Biochemist: The target is ferrous iron transport protein A from Flavobacteriaceae: MTHSTKKYISDLEEGQKAIIKDIDIDCIPLKIIELGCFPGAEVEMIQKATFNDPLYINIDGTYLSIRKEMAALIEIDNK

The starting binder is an antibody Fv: VH: QVQLVQSGAEVKKPGASVKVSCKAFGYTFTDYAIHWVRQAPGQGLEWVGWIFPKNGITNYAQKFQGRVTMTRDTSISTAYMELSRLRSDDTAVYYCARIGNYEREQEIWGQGTMVTVSS VL: DIQMTQSPSSVSASVGDRVTIACRASESVKSSLNWYQQRPGKAPQLLIYAASNLESGVPSRFSGSGSGTDFTLTINSLQPEDFATYYCQQDLISPWTFGGGTKLEIK

In silico complex, binder last:
Amino acid sequence: MTHSTKKYISDLEEGQKAIIKDIDIDCIPLKIIELGCFPGAEVEMIQKATFNDPLYINIDGTYLSIRKEMAALIEIDNK
Amino acid sequence: QVQLVQSGAEVKKPGASVKVSCKAFGYTFTDYAIHWVRQAPGQGLEWVGWIFPKNGITNYAQKFQGRVTMTRDTSISTAYMELSRLRSDDTAVYYCARIGNYEREQEIWGQGTMVTVSS
Amino acid sequence: DIQMTQSPSSVSASVGDRVTIACRASESVKSSLNWYQQRPGKAPQLLIYAASNLESGVPSRFSGSGSGTDFTLTINSLQPEDFATYYCQQDLISPWTFGGGTKLEIK
């Protein structure tokens, strides 16, 4: 009776890290991929603004601000 | 009430540096990123970067990487933008802004700081 | 960087006219598109956020529409105080980028 719930960057709490599991290339801009956001990269939640949007994250040493609507489309391995 | 107040106009020679300040009033300074945007005379808006005051983390537009440094002093609720190795095309009004979130926090801009770079 | 293209670069119109301004993104920015008004000598002011939401205090004659790559700002019943330059801006992901601006001149 194991049920896997998908997790996304938007689900991280401040200070948590995760590995990017999957990205739908058709749903996100190529810019984030150019910045290192692809499967296997490590993401860290640095800070959530009030009401969790925007989000300030670190992907393998690159700091970014992104909207929650995009962060909710990038699946992570929560291990 | 909530406002951002910037330092006064600067006149600089090519090769110098400038440091613009942006003092926050009326809100918790450490809770919001401060963005810097510039506008050359008669031109459009250009994003320079942001700083998150709580931890000092920054993100700069690639065009400015290596020449801009954003810092803050949380004890006086003030953000700074320093631009080095100035050239004439850095002449612009520099704005700081606190960007509101989706859930109804107002976006607040400073009044702008004119930086003129001339021989 | 995500490029933002505005058209037209300028427009002349009369009080009472309906004006539309277009903005196109080089990649989908989903709904993360803002519109700013800038009057001469003043800081930009946010009009529309998240493509279609009016900022507090903005008159209802302003409206925004679109998603993905194509967006429109509409001013219904143009007023004298509406002459200004208008910018679109994406904030989906940093670096944030602005359109080149549209100067609205009142006849």
């Amino acid at each position: 009776m194991t049920h896997s719930t998908k997790k996304y960057i938007s689900d991280l709490e401040e200070g948590q890290k995760a590995i990017i599991k999957d990205i739908d290339i058709d749903c996100i801009p190529l810019k984030i991929i150019e910045l290192g956001c692809f499967p296997g990269a490590e993401v860290e939640m640095i800070q959530k603004a009030t009401f969790n949007d925007p989000l300030y994250i670190n992907i393998d040493g690159t700091y970014l601000s992104i909207r929650k609507e995009m962060a909710a489309l990038i699946e992570i391995d929560n291990k | 009430q909530v406002q951002l107040v910037q330092s006064g106009a600067e006149v600089k020679k090519p090769g110098a540096s400038v440091k613009v300040s942006c003092k926050a009033f009326g809100y918790t300074f450490t809770d919001y990123a401060i963005h810097w945007v510039r506008q050359a005379p008669g031109q459009g808006l250009e994003w320079v970067g942001w700083i998150f005051p709580k931890n000092g983390i920054t993100n700069y537009a690639q065009k400015f990487q290596g020449r801009v440094t954003m810092t803050r002093d949380t004890s006086i609720s003030t953000a700074y933008m320093e631009l080095s190795r100035l050239r004439s095309d850095d002449t612009a009004v520099y704005y700081c802004a606190r960007i509101g979130n989706y859930e109804r926090e107002q976006e607040i801009w400073g009044q702008g700081t004119m930086v003129t770079v001339s021989s | 960087d995500i490029q933002m293209t505005q058209s037209p670069s300028s427009v002349s119109a009369s009080v009472g006219d309906r004006v539309t301004i277009a903005c196109r993104a080089s990649e989908s920015v989903k709904s993360s598109l803002n519109w700013y008004q800038q009057r001469p000598g003043k800081a930009p002011q946010l009009l529309i956020y998240a493509a279609s939401n009016l900022e507090s205090g903005v008159p209802s004659r302003f409206s925004g529409s679109g998603s993905g790559t194509d967006f429109t700002l509409t001013i219904n019943s143009l007023q004298p105080e509406d002459f200004a330059t208008y910018y679109c801006q994406q904030d989906l992901i940093s670096p944030w980028t602005f359109g080149g601006g549209t100067k609205l001149e009142i006849k």

Where do they meet?

Structural biologist: Every structure and binding outcome here comes from prediction, not measurement. Numbering runs sequentially along each chain; I mark antibody residues heavy or light, and the rest are the target's. The heavy loops cover a strand surface around Tyr56 and Tyr63, plus the loop bearing Thr50 and Phe51. Light CDR3 pairs its backbone with Ser65 and Arg67, while light CDR1 meets Pro29 and the helix carrying Glu69.

Biochemist: True or false: heavy Lys54→Gln + light Glu27→Gln + light Ser94→Thr weakens binding.

Structural biologist: True, predicted binding falls sharply. Light Glu27 and light Ser94 normally hydrogen-bond to the backbones of Leu30 and Ser65, while heavy Lys54 only grazes Gln47. The mutant cannot be placed reliably, so the cause is unclear.

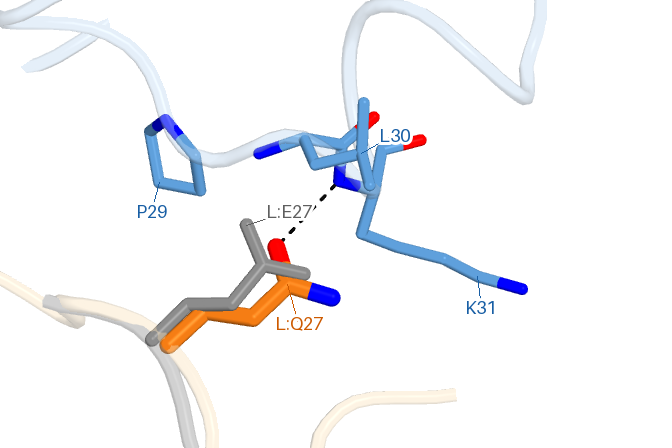
Light Glu27→Gln beside target Pro29, Leu30 and Lys31, with the old side chain gray, the new one orange and target residues blue. Each close-up shows one of several predicted models, with close polar atoms joined by dashes; the text counts only contacts that most of the models share.

Biochemist: Is heavy Ala33→Met + heavy Trp50→Met + light Leu92→Val worth it?

Structural biologist: Not for binding; little change is expected, and the start remains the incumbent. Heavy Met33 still meets Tyr56, and heavy Met50 keeps Leu64 and Ser65 but loses both tyrosines and a hydrogen bond. Light Val92 packs less widely yet retains the backbone bond to Arg67. The replacements may be tolerated or may offset each other.

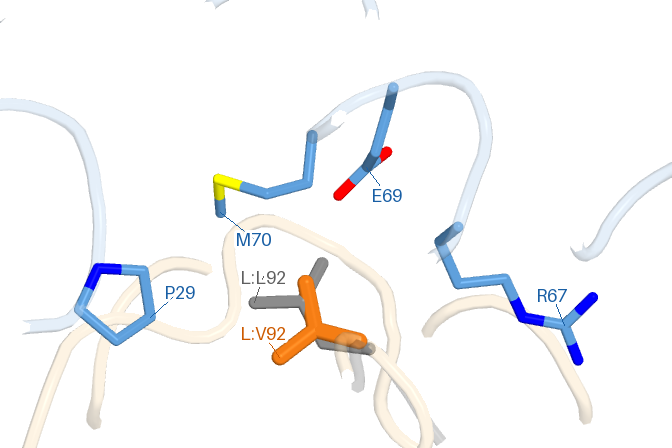
Light Leu92→Val among target Pro29, Arg67, Glu69 and Met70.

Biochemist: Rate heavy Ile57→Val + heavy Tyr102→Trp + heavy Glu103→Leu: helps, hurts, or neutral?

Structural biologist: Hurts badly, by prediction. The original side chains rest against Tyr63, Arg67 and Phe51, respectively. With no trustworthy complex for the mutant, I can't say which replacement matters.

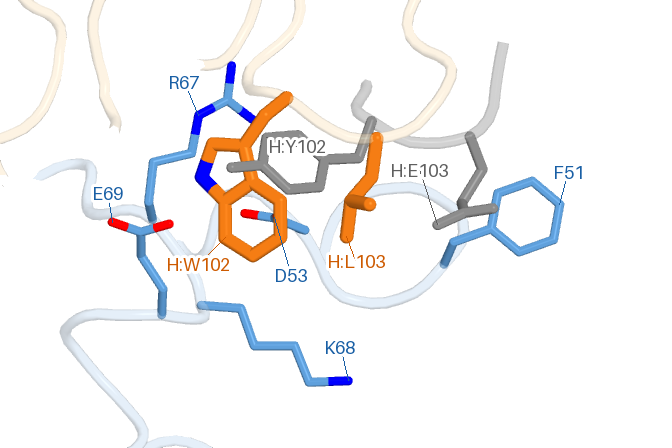
Heavy Tyr102→Trp + heavy Glu103→Leu, overlaid on the earlier pose near target Phe51 and Arg67.

Biochemist: True or false: heavy Phe52→Leu + heavy Ile99→Glu + heavy Arg104→Asp binds less well than the incumbent.

Structural biologist: False; it is predicted to bind far better and becomes the incumbent. Heavy Leu52 keeps the ring's contacts with Gln47 and Tyr56. In CDR3, where neither old residue has a steady partner, heavy Glu99 packs against and hydrogen-bonds to Tyr56, and heavy Asp104 brushes Phe51. A carboxylate suits a tyrosine hydroxyl, which may contribute, but the three replacements share the credit.

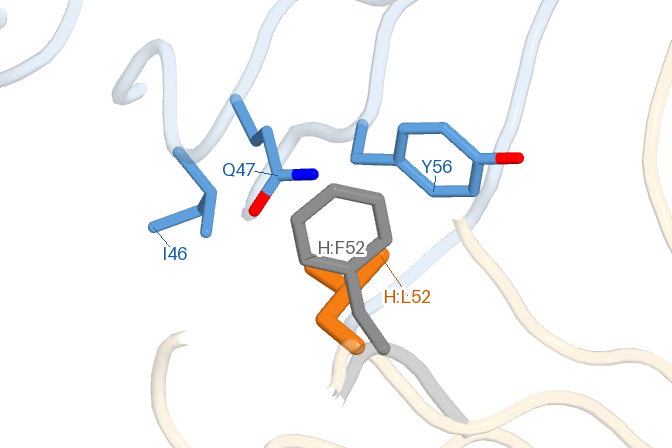
Heavy Phe52→Leu beside target Ile46, Gln47 and Tyr56.

Biochemist: I'm thinking about light Lys30→Tyr + light Ser94→Val. Worth it?

Structural biologist: Probably not; binding is predicted to fall. Light Tyr30 preserves the lysine's contacts. Light Val94 keeps the backbone pairing with Ser65 but lacks a hydroxyl for the additional bond, and heavy Trp50 loses its Ser65 bond too. New packing on Leu64 and heavy CDR1 bonds to Gln47 apparently don't compensate.

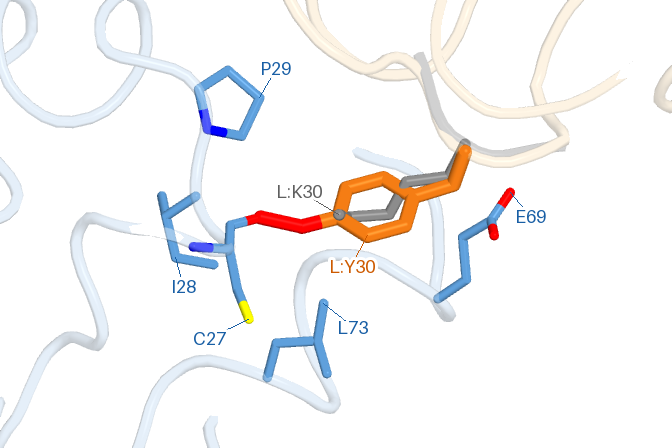
Light Lys30→Tyr near target Cys27, Glu69 and Leu73.

Biochemist: How would you rate heavy Thr58→Glu + light Ser32→Lys + light Asp91→Ser?

Structural biologist: It hurts predicted binding greatly, leaving no dependable pose. Heavy Thr58 is peripheral, but light Ser32 hydrogen-bonds to Glu69 and light Asp91 forms a salt bridge with Arg67. Removing that negative charge while adding a lysine near the arginine could be costly.

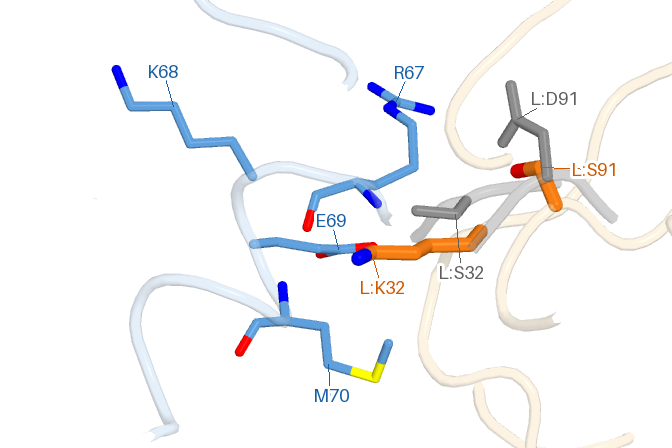
Light Ser32→Lys + light Asp91→Ser, overlaid on the earlier pose near target Arg67 and Glu69.

Biochemist: True or false: heavy Tyr32→Leu + light Ser94→Ala loses ground.

Structural biologist: True, and the computed loss is large. Heavy position 32 only skims the target either way. Light Ala94 retains the backbone pairing, but the hydroxyl's bond to Ser65 disappears, as does that of heavy Trp50. This echoes the valine mutant and suggests the serine matters, without isolating it.

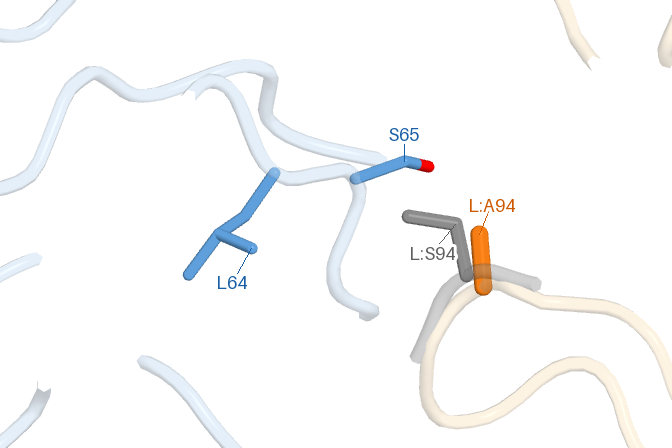
Light Ser94→Ala beside target Leu64 and Ser65.

Biochemist: Would heavy Ile57→Trp + light Lys30→Gln be worthwhile?

Structural biologist: Probably not; expected binding drops steeply. Heavy Ile57 lies against Tyr63, while light Lys30 bonds to the Cys27 backbone and lies along Glu69 and Leu73. Tryptophan might be too bulky, but the mutant's placement is too uncertain to tell.

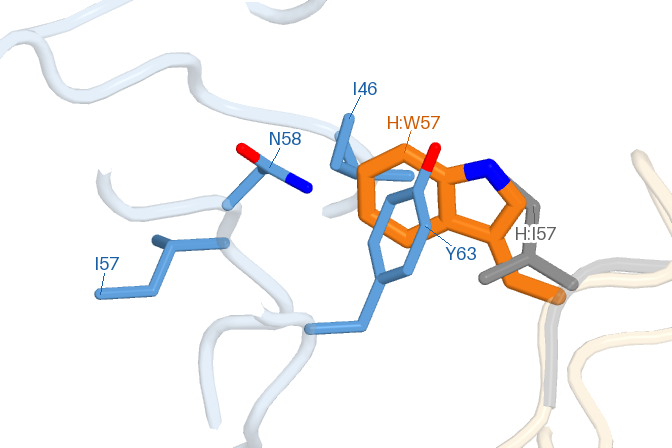
Heavy Ile57→Trp, overlaid on the earlier pose near target Ile46 and Tyr63.

Biochemist: Heavy Glu99→Phe + heavy Asn101→Gly + light Ser31→Gly: helps, hurts, or neutral?

Structural biologist: Hurts, by a wide predicted margin. Heavy Phe99 abandons Tyr56, heavy Gly101 loses the packing on Thr50 and Phe51, and light Gly31 no longer hydrogen-bonds to Glu69. Several attachments loosen together, so none takes sole blame.

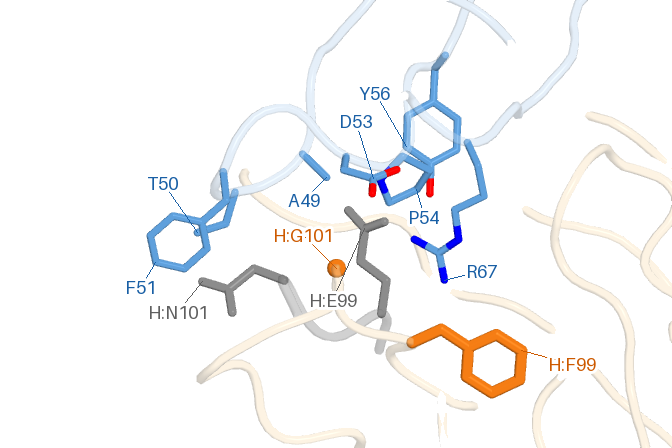
Heavy Glu99→Phe + heavy Asn101→Gly near target Thr50, Phe51 and Tyr56.

Biochemist: True or false: heavy Ala33→Met + heavy Leu52→Val + heavy Tyr102→Trp falls short of the incumbent.

Structural biologist: True, far short in the prediction, with no credible pose. In the incumbent, the first two positions touch Tyr56 and the third touches Arg67. Both mutants carrying heavy Trp102 fare this way, so its bulk is a suspect, though neither carries it alone.

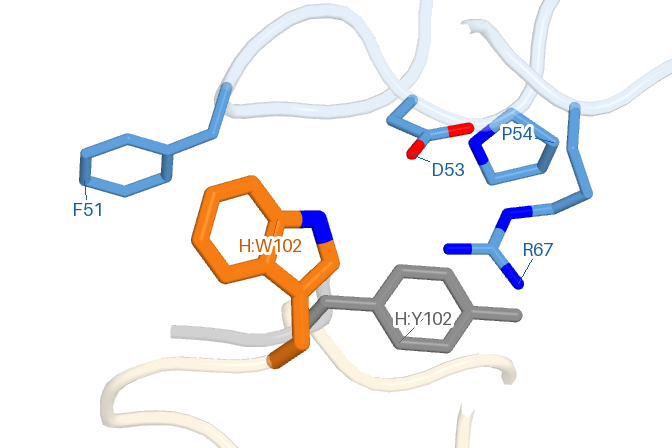
Heavy Tyr102→Trp, overlaid on the earlier pose near target Phe51, Asp53 and Arg67.

Biochemist: Is heavy Asp31→Pro + heavy Asn101→Pro + heavy Tyr102→Gly worth trying?

Structural biologist: Probably not; modelled binding is much weaker, and the antibody sits differently. The two CDR3 positions lose their packing on Thr50, Phe51 and Arg67, and heavy position 31 its faint touch on Gln47. Proline restricts a backbone and glycine loosens it, so the loops may change shape.

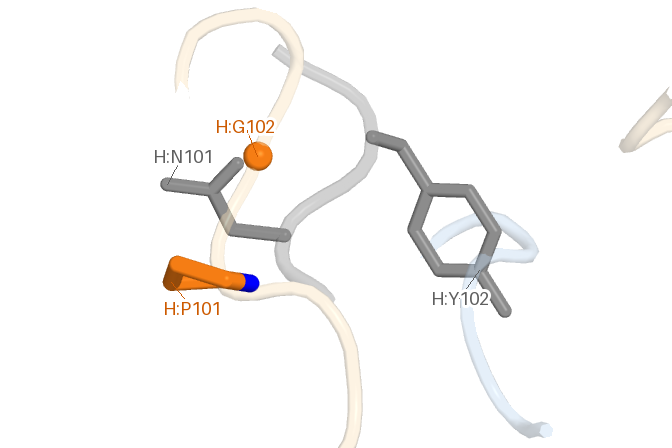
Heavy Asn101→Pro + heavy Tyr102→Gly, with the old binder overlaid on the new pose.

Biochemist: Rate light Lys30→Leu.

Structural biologist: It helps predicted binding and becomes the incumbent. Light Leu30 gives up the Cys27 bond and Leu73 contact, keeps Glu69 and gains Met70. A compact hydrophobic side chain plausibly suits that methionine. Elsewhere, light Ile93 reaches Leu35 and heavy Asn101 bonds to Thr50.

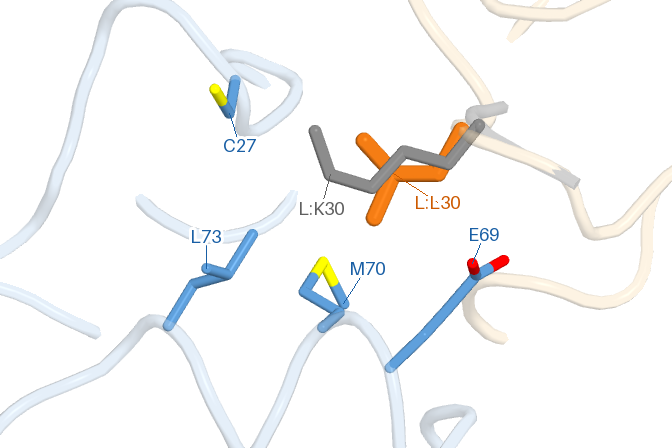
Light Lys30→Leu among target Cys27, Glu69, Met70 and Leu73.

Biochemist: True or false: heavy Gly100→Glu + heavy Tyr102→Gln weakens binding.

Structural biologist: False; computed binding improves, making this the incumbent. Heavy Glu100 only grazes Thr50, where glycine has no steady contact. Heavy Gln102 leaves the tyrosine's partner, Arg67, to pack against Phe51, bonding to Thr50 through its backbone and to the Asp53 backbone through its amide. That grip may explain the gain, although the replacements come together.

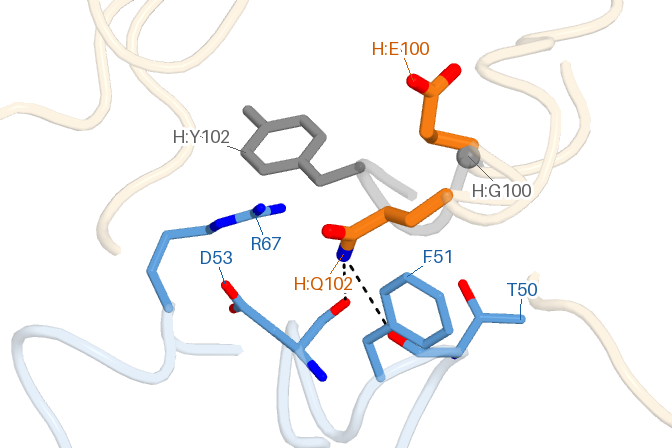
Heavy Gly100→Glu + heavy Tyr102→Gln near target Thr50, Phe51, Asp53 and Arg67, with the old binder overlaid on the new pose.

Biochemist: What about heavy Leu52→Val + heavy Gln102→Asn? Worth it?

Structural biologist: Probably not; a decline is predicted. Heavy Val52 still touches Gln47 and Tyr56, but heavy Asn102 bonds to Arg67 instead of holding Thr50, Phe51 and Asp53, perhaps because it is a carbon shorter. Heavy Trp50 also loses Ser65, though new polar contacts form elsewhere.

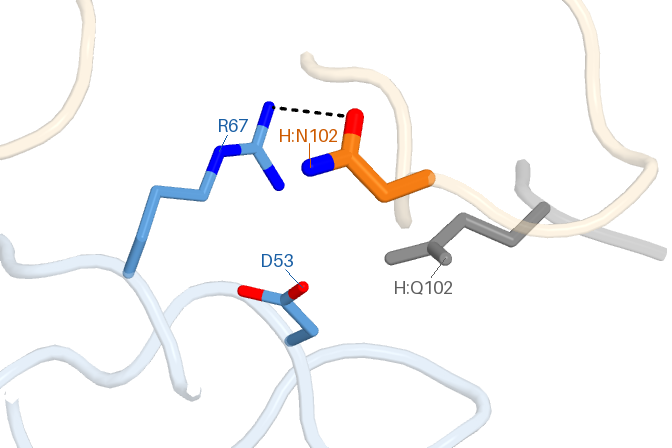
Heavy Gln102→Asn near target Asp53 and Arg67, with the old binder overlaid on the new pose.

Biochemist: Light Glu27→Met: helps, hurts, or neutral?

Structural biologist: Hurts severely, by prediction. Methionine keeps Pro29 and touches Lys31, but loses the glutamate's hydrogen bond to the target's Leu30 backbone. Heavy Gln102 loses its hydrogen bonds too, suggesting that this light CDR1 anchor steadies the wider interface.

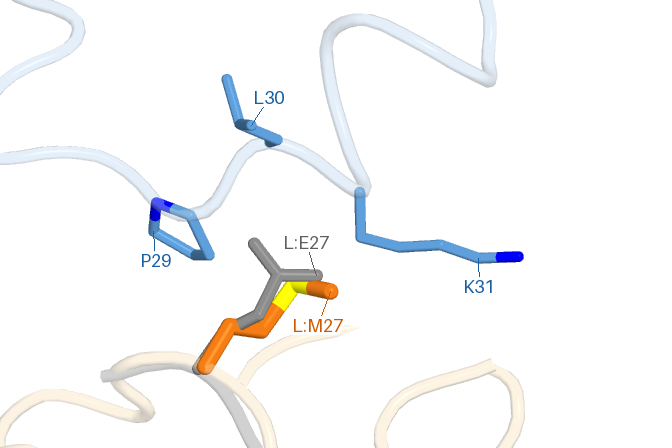
Light Glu27→Met beside target Pro29, Leu30 and Lys31.

Biochemist: True or false: light Ser31→Gly alone weakens binding.

Structural biologist: False; expected binding is about the same, and the incumbent stays. The hydroxyl's bond to Glu69 goes while the backbone's survives. The side chain seems dispensable, which points toward the heavy replacements in the earlier mutant containing this glycine.

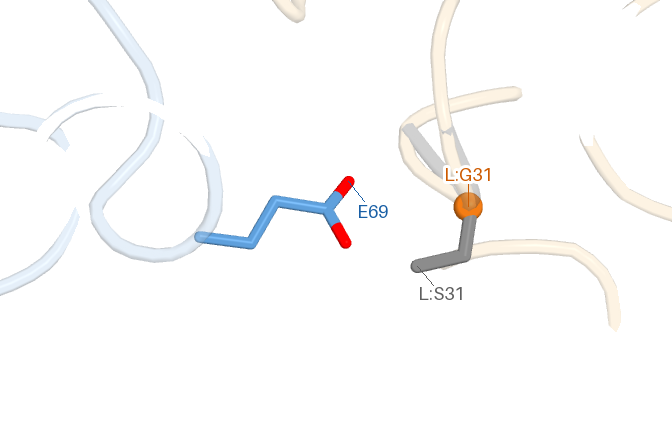
Light Ser31→Gly beside target Glu69.

Biochemist: Is heavy Leu52→His worth making?

Structural biologist: Probably not; predicted binding plunges, and no reliable arrangement emerges. Leucine, phenylalanine and valine all pack against Gln47 and Tyr56 from this CDR2 position, so histidine's polarity seems a likelier problem than its size.

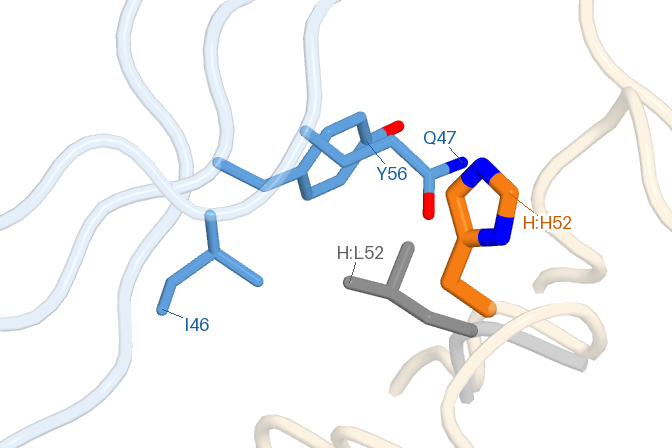
Heavy Leu52→His, overlaid on the earlier pose near target Ile46, Gln47 and Tyr56.

Biochemist: Rate heavy Ala33→Asn + light Ser32→Asn + light Asp91→Glu.

Structural biologist: It hurts modelled binding greatly, and the pose shifts. Heavy Asn33 trades Tyr56 for Gln47, and light Asn32 leaves Arg67 and Glu69 for Ser65. Light Glu91 bonds to Tyr56 and Ser65 but loses the Arg67 salt bridge, so preserving charge may not be enough.

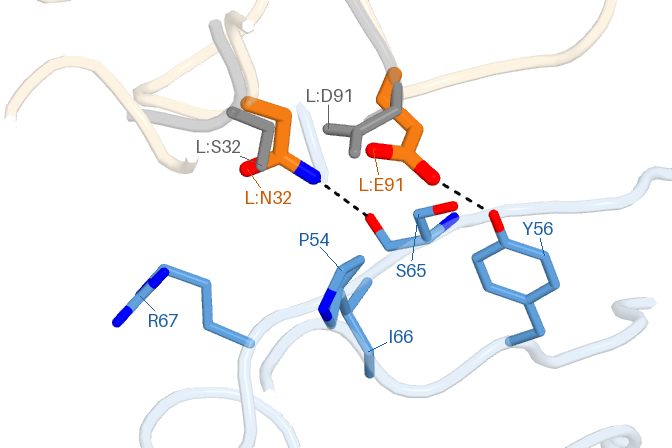
Light Ser32→Asn + light Asp91→Glu near target Tyr56, Ser65 and Arg67, with the old binder overlaid on the new pose.

Biochemist: Which design comes out best?

Structural biologist: The one carrying heavy Phe52→Leu + heavy Ile99→Glu + heavy Gly100→Glu + heavy Tyr102→Gln + heavy Arg104→Asp + light Lys30→Leu. Its interface is confidently modelled, and it is predicted to bind far better than the start: VH: QVQLVQSGAEVKKPGASVKVSCKAFGYTFTDYAIHWVRQAPGQGLEWVGWILPKNGITNYAQKFQGRVTMTRDTSISTAYMELSRLRSDDTAVYYCAREENQEDEQEIWGQGTMVTVSS VL: DIQMTQSPSSVSASVGDRVTIACRASESVLSSLNWYQQRPGKAPQLLIYAASNLESGVPSRFSGSGSGTDFTLTINSLQPEDFATYYCQQDLISPWTFGGGTKLEIK

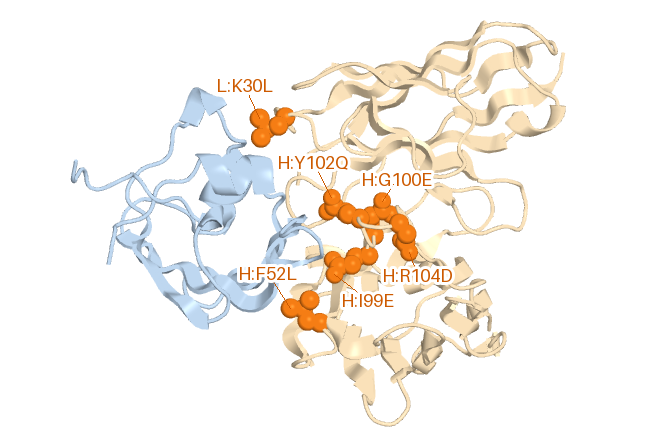
The whole final complex, target pale blue and binder pale orange, with side chains that differ from the start as orange spheres.

Biochemist: So what does this target want from a binder?

Structural biologist: The predictions favor nonpolar packing framed by well-placed hydrogen bonds. Single replacements give the clearest support: light Glu27 bonding to the target backbone, light Leu30 against Met70, and heavy Leu52 against Gln47 and Tyr56.

Combined replacements suggest heavy Glu99 for Tyr56, heavy Gln102 for Thr50 through Asp53, light Asp91 for Arg67, and small hydroxyl side chains at light positions 32 and 94 for Glu69 and Ser65. Light Ile93 covers a hydrophobic patch but is never varied. Heavy Trp50 and light Leu92 pack broadly, yet appear to tolerate some change, as does light Ser31.

The predictions argue against methionine at light 27 and histidine at heavy 52. More tentatively, they disfavor tryptophan at heavy 57 or 102, proline or glycine at heavy 101, and disturbing the polar contacts around Ser65 and Arg67.